Swapping side chains on a nanobody against acylphosphatase

The target is acylphosphatase: MSYCRATIKCYGLVQGVGYRYYCNRSALAIGLTGWVKNCSDSTVELVVEGKRNNIEIILEELKIGPSSANVTKIDIKWGEYKNEFNGFEVRF

The starting nanobody, numbered straight along its chain, is: DVQLQESGGGLVQAGGSLRLSCAASGSTLSDYLTGWWRQAPGKEREFVARIWGSINTGLADSVKGRFTISIDSAENTLALQMNRLKPEDTAVYYCFAVLGDPYWGQGTQVTVSS

Modelled complex:
Amino acid sequence: MSYCRATIKCYGLVQGVGYRYYCNRSALAIGLTGWVKNCSDSTVELVVEGKRNNIEIILEELKIGPSSANVTKIDIKWGEYKNEFNGFEVRF
Amino acid sequence: DVQLQESGGGLVQAGGSLRLSCAASGSTLSDYLTGWWRQAPGKEREFVARIWGSINTGLADSVKGRFTISIDSAENTLALQMNRLKPEDTAVYYCFAVLGDPYWGQGTQVTVSS
Repeated sequence: MSYCRATIKCYGLVQGVGYRYYCNRSALAIGLTGWVKNCSDSTVELVVEGKRNNIEIILEELKIGPSSANVTKIDIKWGEYKNEFNGFEVRF
Repeated sequence: DVQLQESGGGLVQAGGSLRLSCAASGSTLSDYLTGWWRQAPGKEREFVARIWGSINTGLADSVKGRFTISIDSAENTLALQMNRLKPEDTAVYYCFAVLGDPYWGQGTQVTVSS
């Protein structure tokens, strides 16, 4: 099972609704490293690293989101694993 | 160290129902993110449903209103109730459990005839 990197951008009602907390808890439970942040264009961006299957699982969690969110689109760019992160964190 | 075993697949006519079960050993399923993916011949596998903490469910749009996912804590089994089955639901169904490491079952065949 190969390790991968993904850059993910989430659109919709995703800021101010607990979405970053949801992403953080999901990533930790699934065993992914990386970060999540709010962007100035009202989107949420993640960078995740881990096994391909685990990234596919978190993508489904990101589509669901917490009950207060409304995720309308997710963009993903796959990349090479860099082993850049020790854990998962919320960035500002 | 977690082992998963699916059961309940089979052949059913369109409009019918099946209940899949996934029995786990080596861990308590309610502690995991658990669910089902499926793969039809010639297609990529696809998400079906998941449950987190025994009550937090999520379903794929294609199965909402027809499938229900649950955990029986006493039996430590994951269940997928599939109602109003359609031929396009024909696939091998895999249960999964994730807490750090992912664990997958061997799969159970569901065939829906028209």

All structures and binding effects here are computed predictions, not experimental findings.

The first design pairs L33I with G58H. The binder's L33, in CDR1, rests against the target's I30 and E61, while G58 in CDR2 only grazes the target's I64. With both swaps applied, predicted binding is reduced. H58 now leans on I64, but I33 keeps only I30, and the binder's R50 stops packing against E61. The looser fit around E61 may outweigh the gain, though neither swap can be blamed alone. The starting sequence remains the best design so far.

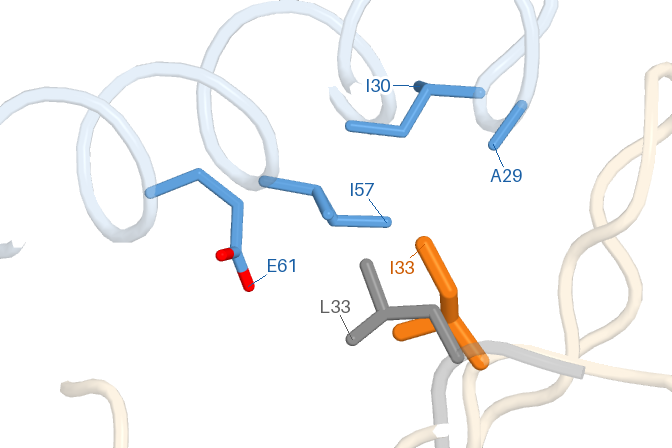
L33I near the target's A29, I30, I57 and E61, with the old side chain gray, the new one orange and target residues blue. Here and below, any dashes link polar atoms that lie close in one sampled model; only those that persist from model to model count as bonds in the text.

Next is R50H, in CDR2. The arginine hydrogen-bonds to the target's Y22 and lies against E61, forming a salt bridge with it. Carrying R50H, the binder is expected to attach far less firmly, and the model finds no reliable pose. Histidine is shorter and mostly uncharged, so it probably cannot serve both partners. R50 stays.

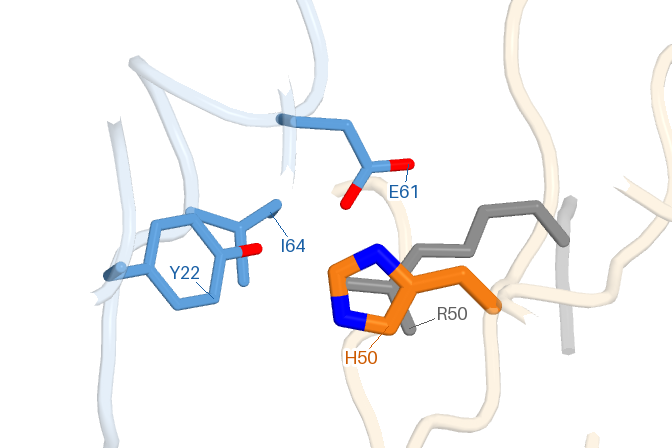
R50H with the target's Y22, E61 and I64.

L33Y and R50Y put tyrosines in place of the leucine on the target's I30 and E61 and the arginine linking Y22 and E61. The model says the pair greatly weakens the interface, leaving no convincing bound arrangement. Tyrosine cannot form a salt bridge, and a ring at 33 may add crowding. Both are dropped.

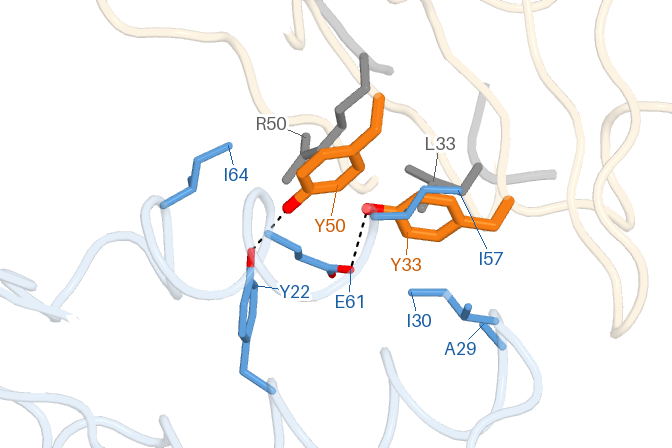
L33Y and R50Y among the target's Y22, I30, I57 and E61.

V98Q changes a CDR3 valine that sits against the target's I30. By prediction, it leaves the binder holding on much less tightly, with no dependable pose. A longer, polar side chain likely suits this greasy spot poorly, and the valine is kept.

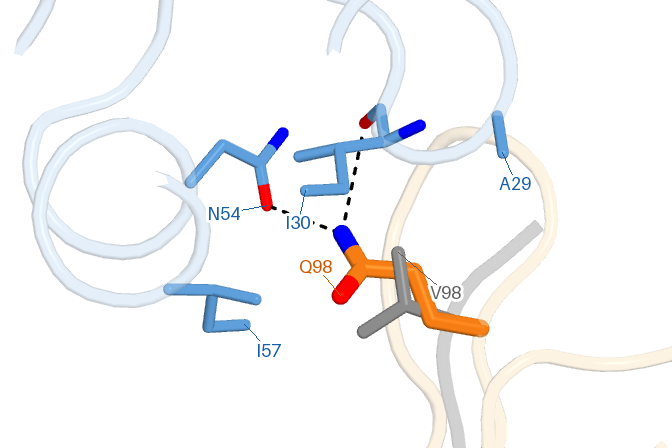
V98Q beside the target's A29, I30, N54 and I57.

G100V adds a side chain to a CDR3 glycine whose backbone hydrogen-bonds to the backbone of the target's A29. In the computational screen, binding is predicted to be about unchanged. The hydrogen bond survives, as it needs no side chain, and V100 also touches G31 in a target loop. That extra contact apparently adds little, and the swap is not adopted.

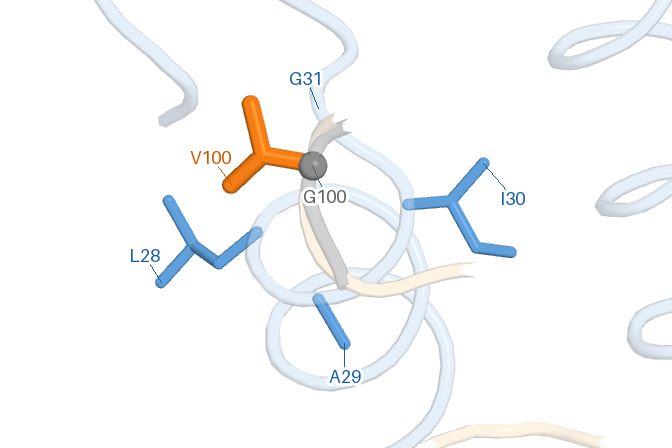
G100V with the target's L28, A29, I30 and G31.

V98L and L99R alter neighbors in CDR3, where V98 meets the target's I30 and L99 just brushes A29. With these applied, modelled binding falls sharply and no trustworthy pose emerges. Leucine is as greasy as valine, so its size or shape may be the trouble, but the new charge at 99 could also be responsible. Neither is kept.

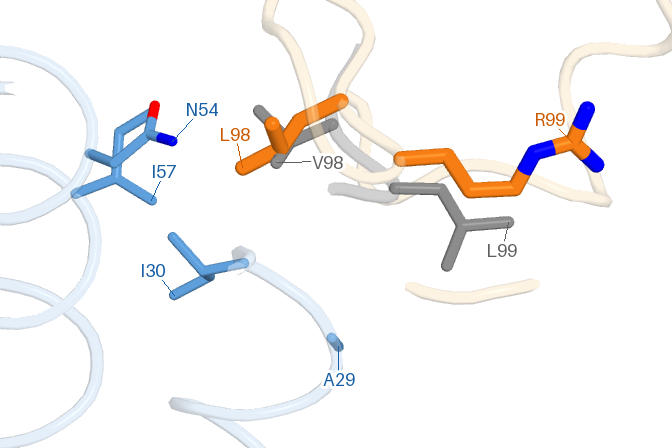
V98L and L99R near the target's A29, I30, N54 and I57.

Another design combines V98F and G100L, replacing the valine on the target's I30 and the glycine bonded to A29. Carrying both, the binder is predicted to attach much more weakly, and its placement is uncertain. Since 100 has already accepted valine, the bulky ring at 98 is the likelier culprit, although L100 is untested alone. The design is set aside.

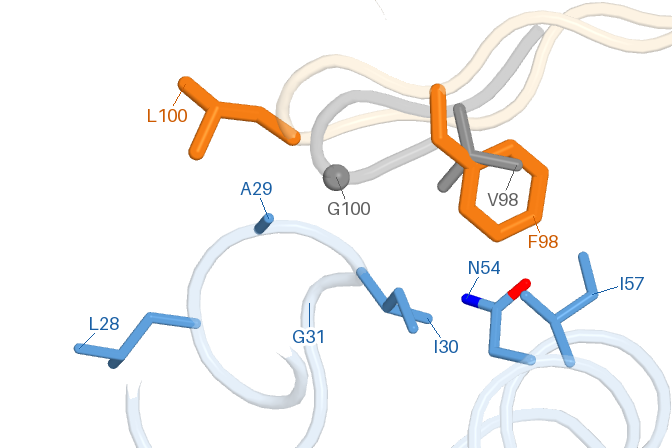
V98F and G100L with the target's A29, I30, G31 and I57.

R50Y returns, now with G100N, changing the residues that hold the target's Y22 and E61 and the backbone of A29. The model says the interface is far weaker and cannot settle on a pose. Losing the arginine's charge and reach would fit the earlier swaps at 50, while the asparagine's share is unknown. Both are discarded.

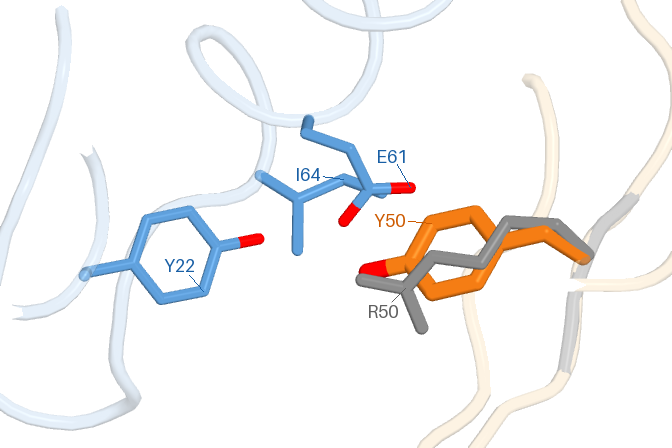
R50Y, laid onto the earlier design's pose, with the target's Y22, E61 and I64.

D101Q neutralizes a CDR3 aspartate that forms a salt bridge with K51, on a target strand. The prediction is that the binder holds about as tightly as before. Q101 loses the bridge and only skims A29 and I30. That charge pair seems dispensable, perhaps because water competes for it. With nothing gained, the starting sequence is still the best design so far.

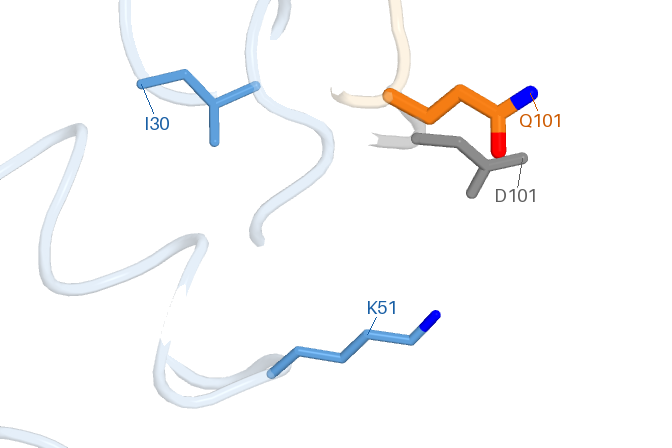
D101Q with the target's I30 and K51.

V98P puts proline in place of the valine touching the target's I30. In the screen, it is predicted to weaken binding severely, with no credible pose. Proline is compact and nonpolar, but it restricts the backbone and lacks an amide hydrogen, so it may distort CDR3. V98 stays.

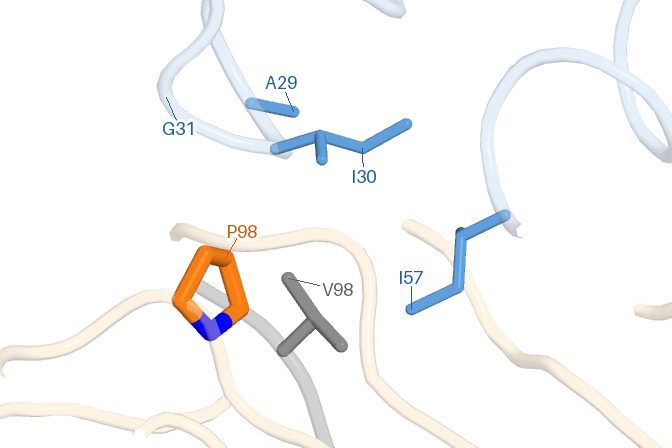
V98P near the target's A29, I30, G31 and I57.

F96L trims a residue at the base of CDR3 that presses on I57, in a target helix. With F96L applied, predicted binding is enhanced. L96 still meets I57, and the binder's framework residue F47 gains a contact with I64. The smaller side chain plausibly lets the nanobody settle closer along that helix. This becomes the best design so far.

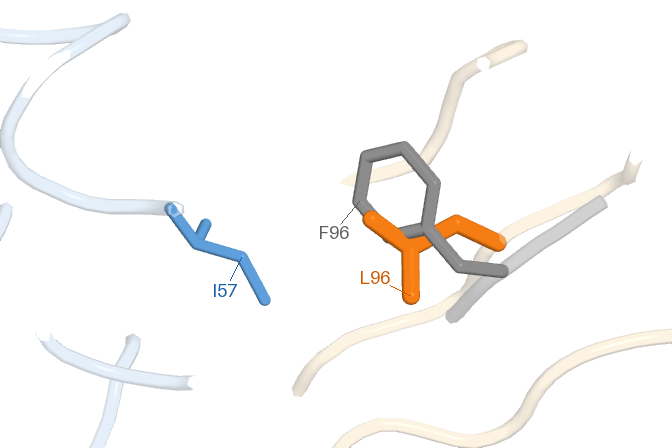
F96L and the target's I57.

On that background come L33I and I55S. L33 touches the target's I30 and E61, while I55 in CDR2 has no lasting contact. Carrying these, the binder is expected to attach more firmly. I33 keeps only I30, S55 stays clear of the target, and the binder's P102 gains a contact with I57. The contacts do not reveal which swap helps, and L33I also appeared in a design that did worse, so context may matter. Both join F96L in the best design so far.

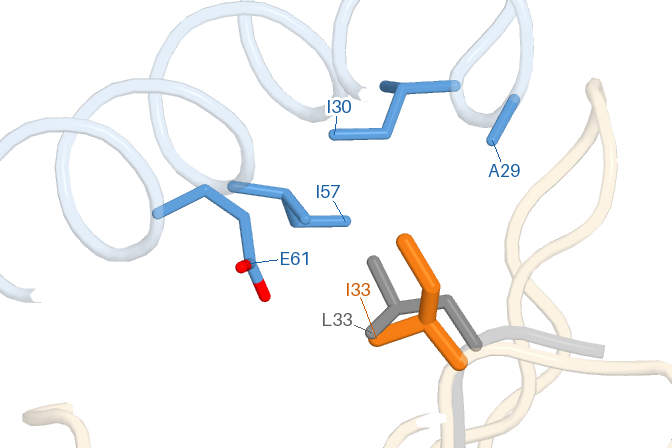
L33I with the target's A29, I30, I57 and E61.

I33E and L99K introduce charges where the binder rests on the target's I30 and lightly touches A29. The model says they weaken the interface greatly, and it offers no reliable pose. Glutamate at 33 would face a hydrophobic residue and sit near the like-charged E61, though the lysine may contribute too. Neither carries forward.

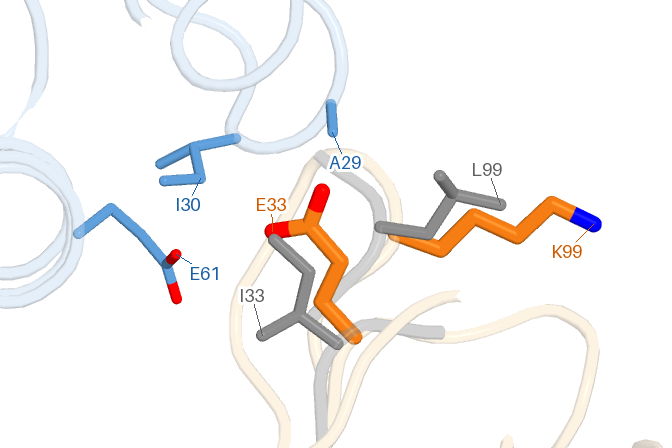
I33E and L99K, laid onto the earlier design's pose, with the target's A29, I30 and E61.

V98Y enlarges the valine, which now nestles against the target's I30 and I57. By prediction, it leaves the binder far less tightly bound. Y98 touches A29, I30, I57 and E61 and hydrogen-bonds to E61, and the binder's W52 picks up Y22. But the binder's I33 loses I30, W52 loses A29, and G100 loses a backbone hydrogen bond to N54. The ring seems to win its contacts by displacing its neighbors, so the valine is retained.

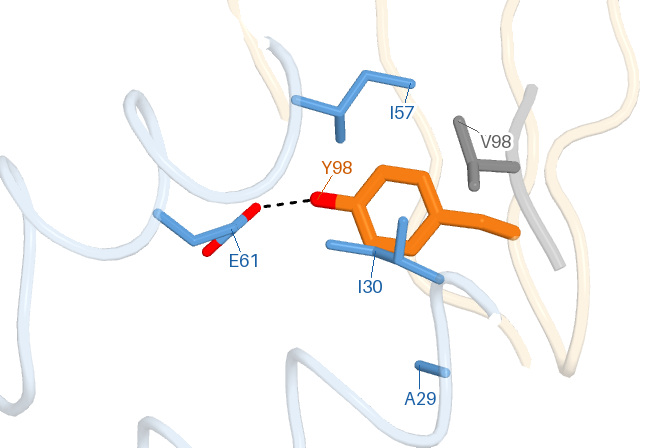
V98Y among the target's A29, I30, I57 and E61.

R50L replaces the arginine that bonds to the target's Y22 and E61 and now also lies against I64. In the screen, binding is predicted to drop steeply, with no stable placement. Leucine could offer greasy contact but neither a hydrogen bond nor a charge, which again suggests that arginine's tip matters. The swap is rejected.

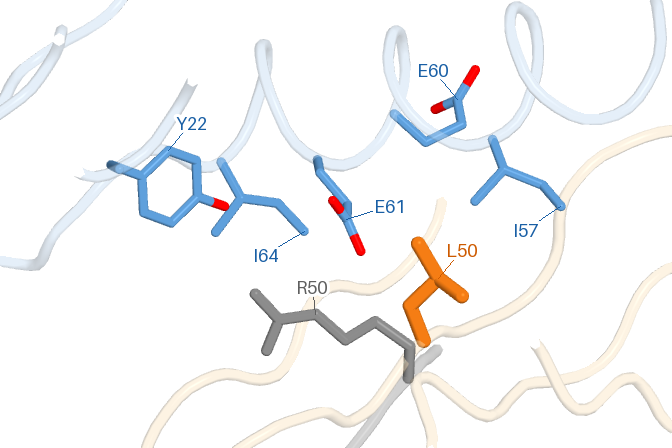
R50L with the target's Y22, E60, E61 and I64.

W52F comes with G100S. W52, in CDR2, spreads over the target's R25, S26 and A29, while G100's backbone bonds to A29 and N54. With both applied, modelled binding is greatly reduced. F52 reaches only R25, and S100 keeps the bond to A29 but loses N54, although the binder's I33 gains E61. The smaller ring probably covers too little of the helix, but the serine may share the blame. Neither is kept.

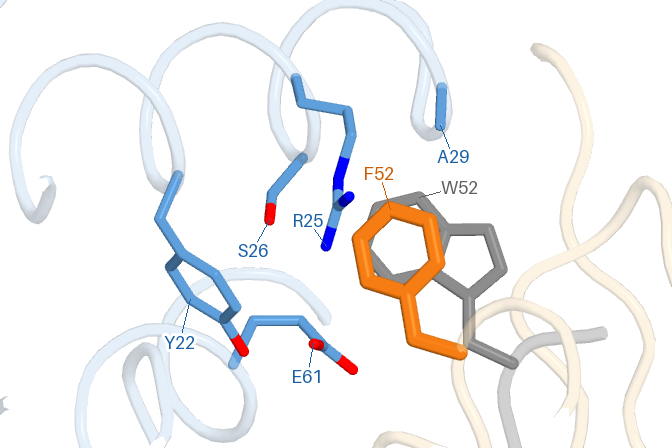
W52F with the target's Y22, R25, S26, A29 and E61.

The best design overall carries L33I, I55S and F96L. It is predicted to bind far better than the start, with a confidently modelled interface.

Its sequence is: DVQLQESGGGLVQAGGSLRLSCAASGSTLSDYITGWWRQAPGKEREFVARIWGSSNTGLADSVKGRFTISIDSAENTLALQMNRLKPEDTAVYYCLAVLGDPYWGQGTQVTVSS

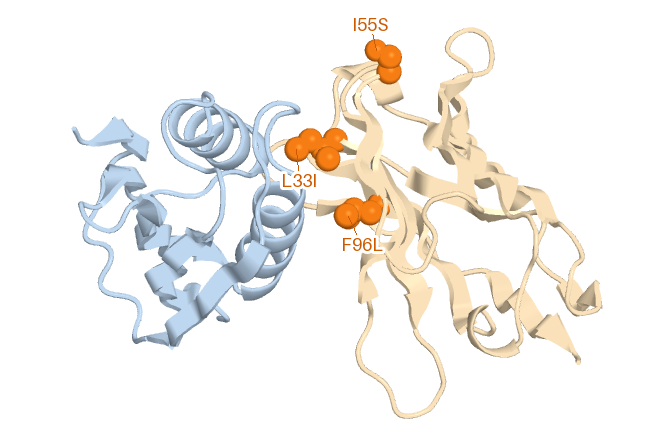
The final complex, with the target pale blue, the binder pale orange and the side chains that differ from the start as orange spheres.

On this largely helical site, the predictions favor snug, modestly sized nonpolar residues against the target's I30 and I57: valine at binder position 98, leucine over phenylalanine at 96, and isoleucine or leucine at 33, with P102 alongside. The binder's framework residues W37 and F47 cover the target's I57, E60 and I64. Arginine is favored at 50, where it bonds to both Y22 and E61, and tryptophan at 52, spanning R25, S26 and A29. Position 100 contributes through its backbone and tolerates valine, while the salt bridge from D101 to the target's K51 looks optional.

The predictions argue against replacing R50 and against larger, polar or backbone-restricting residues at 98. Less certainly, since those swaps came in pairs, they disfavor charges at 33 and 99 and a smaller ring at 52. A side chain that adds contacts while pushing its neighbors off theirs is expected to be a poor trade.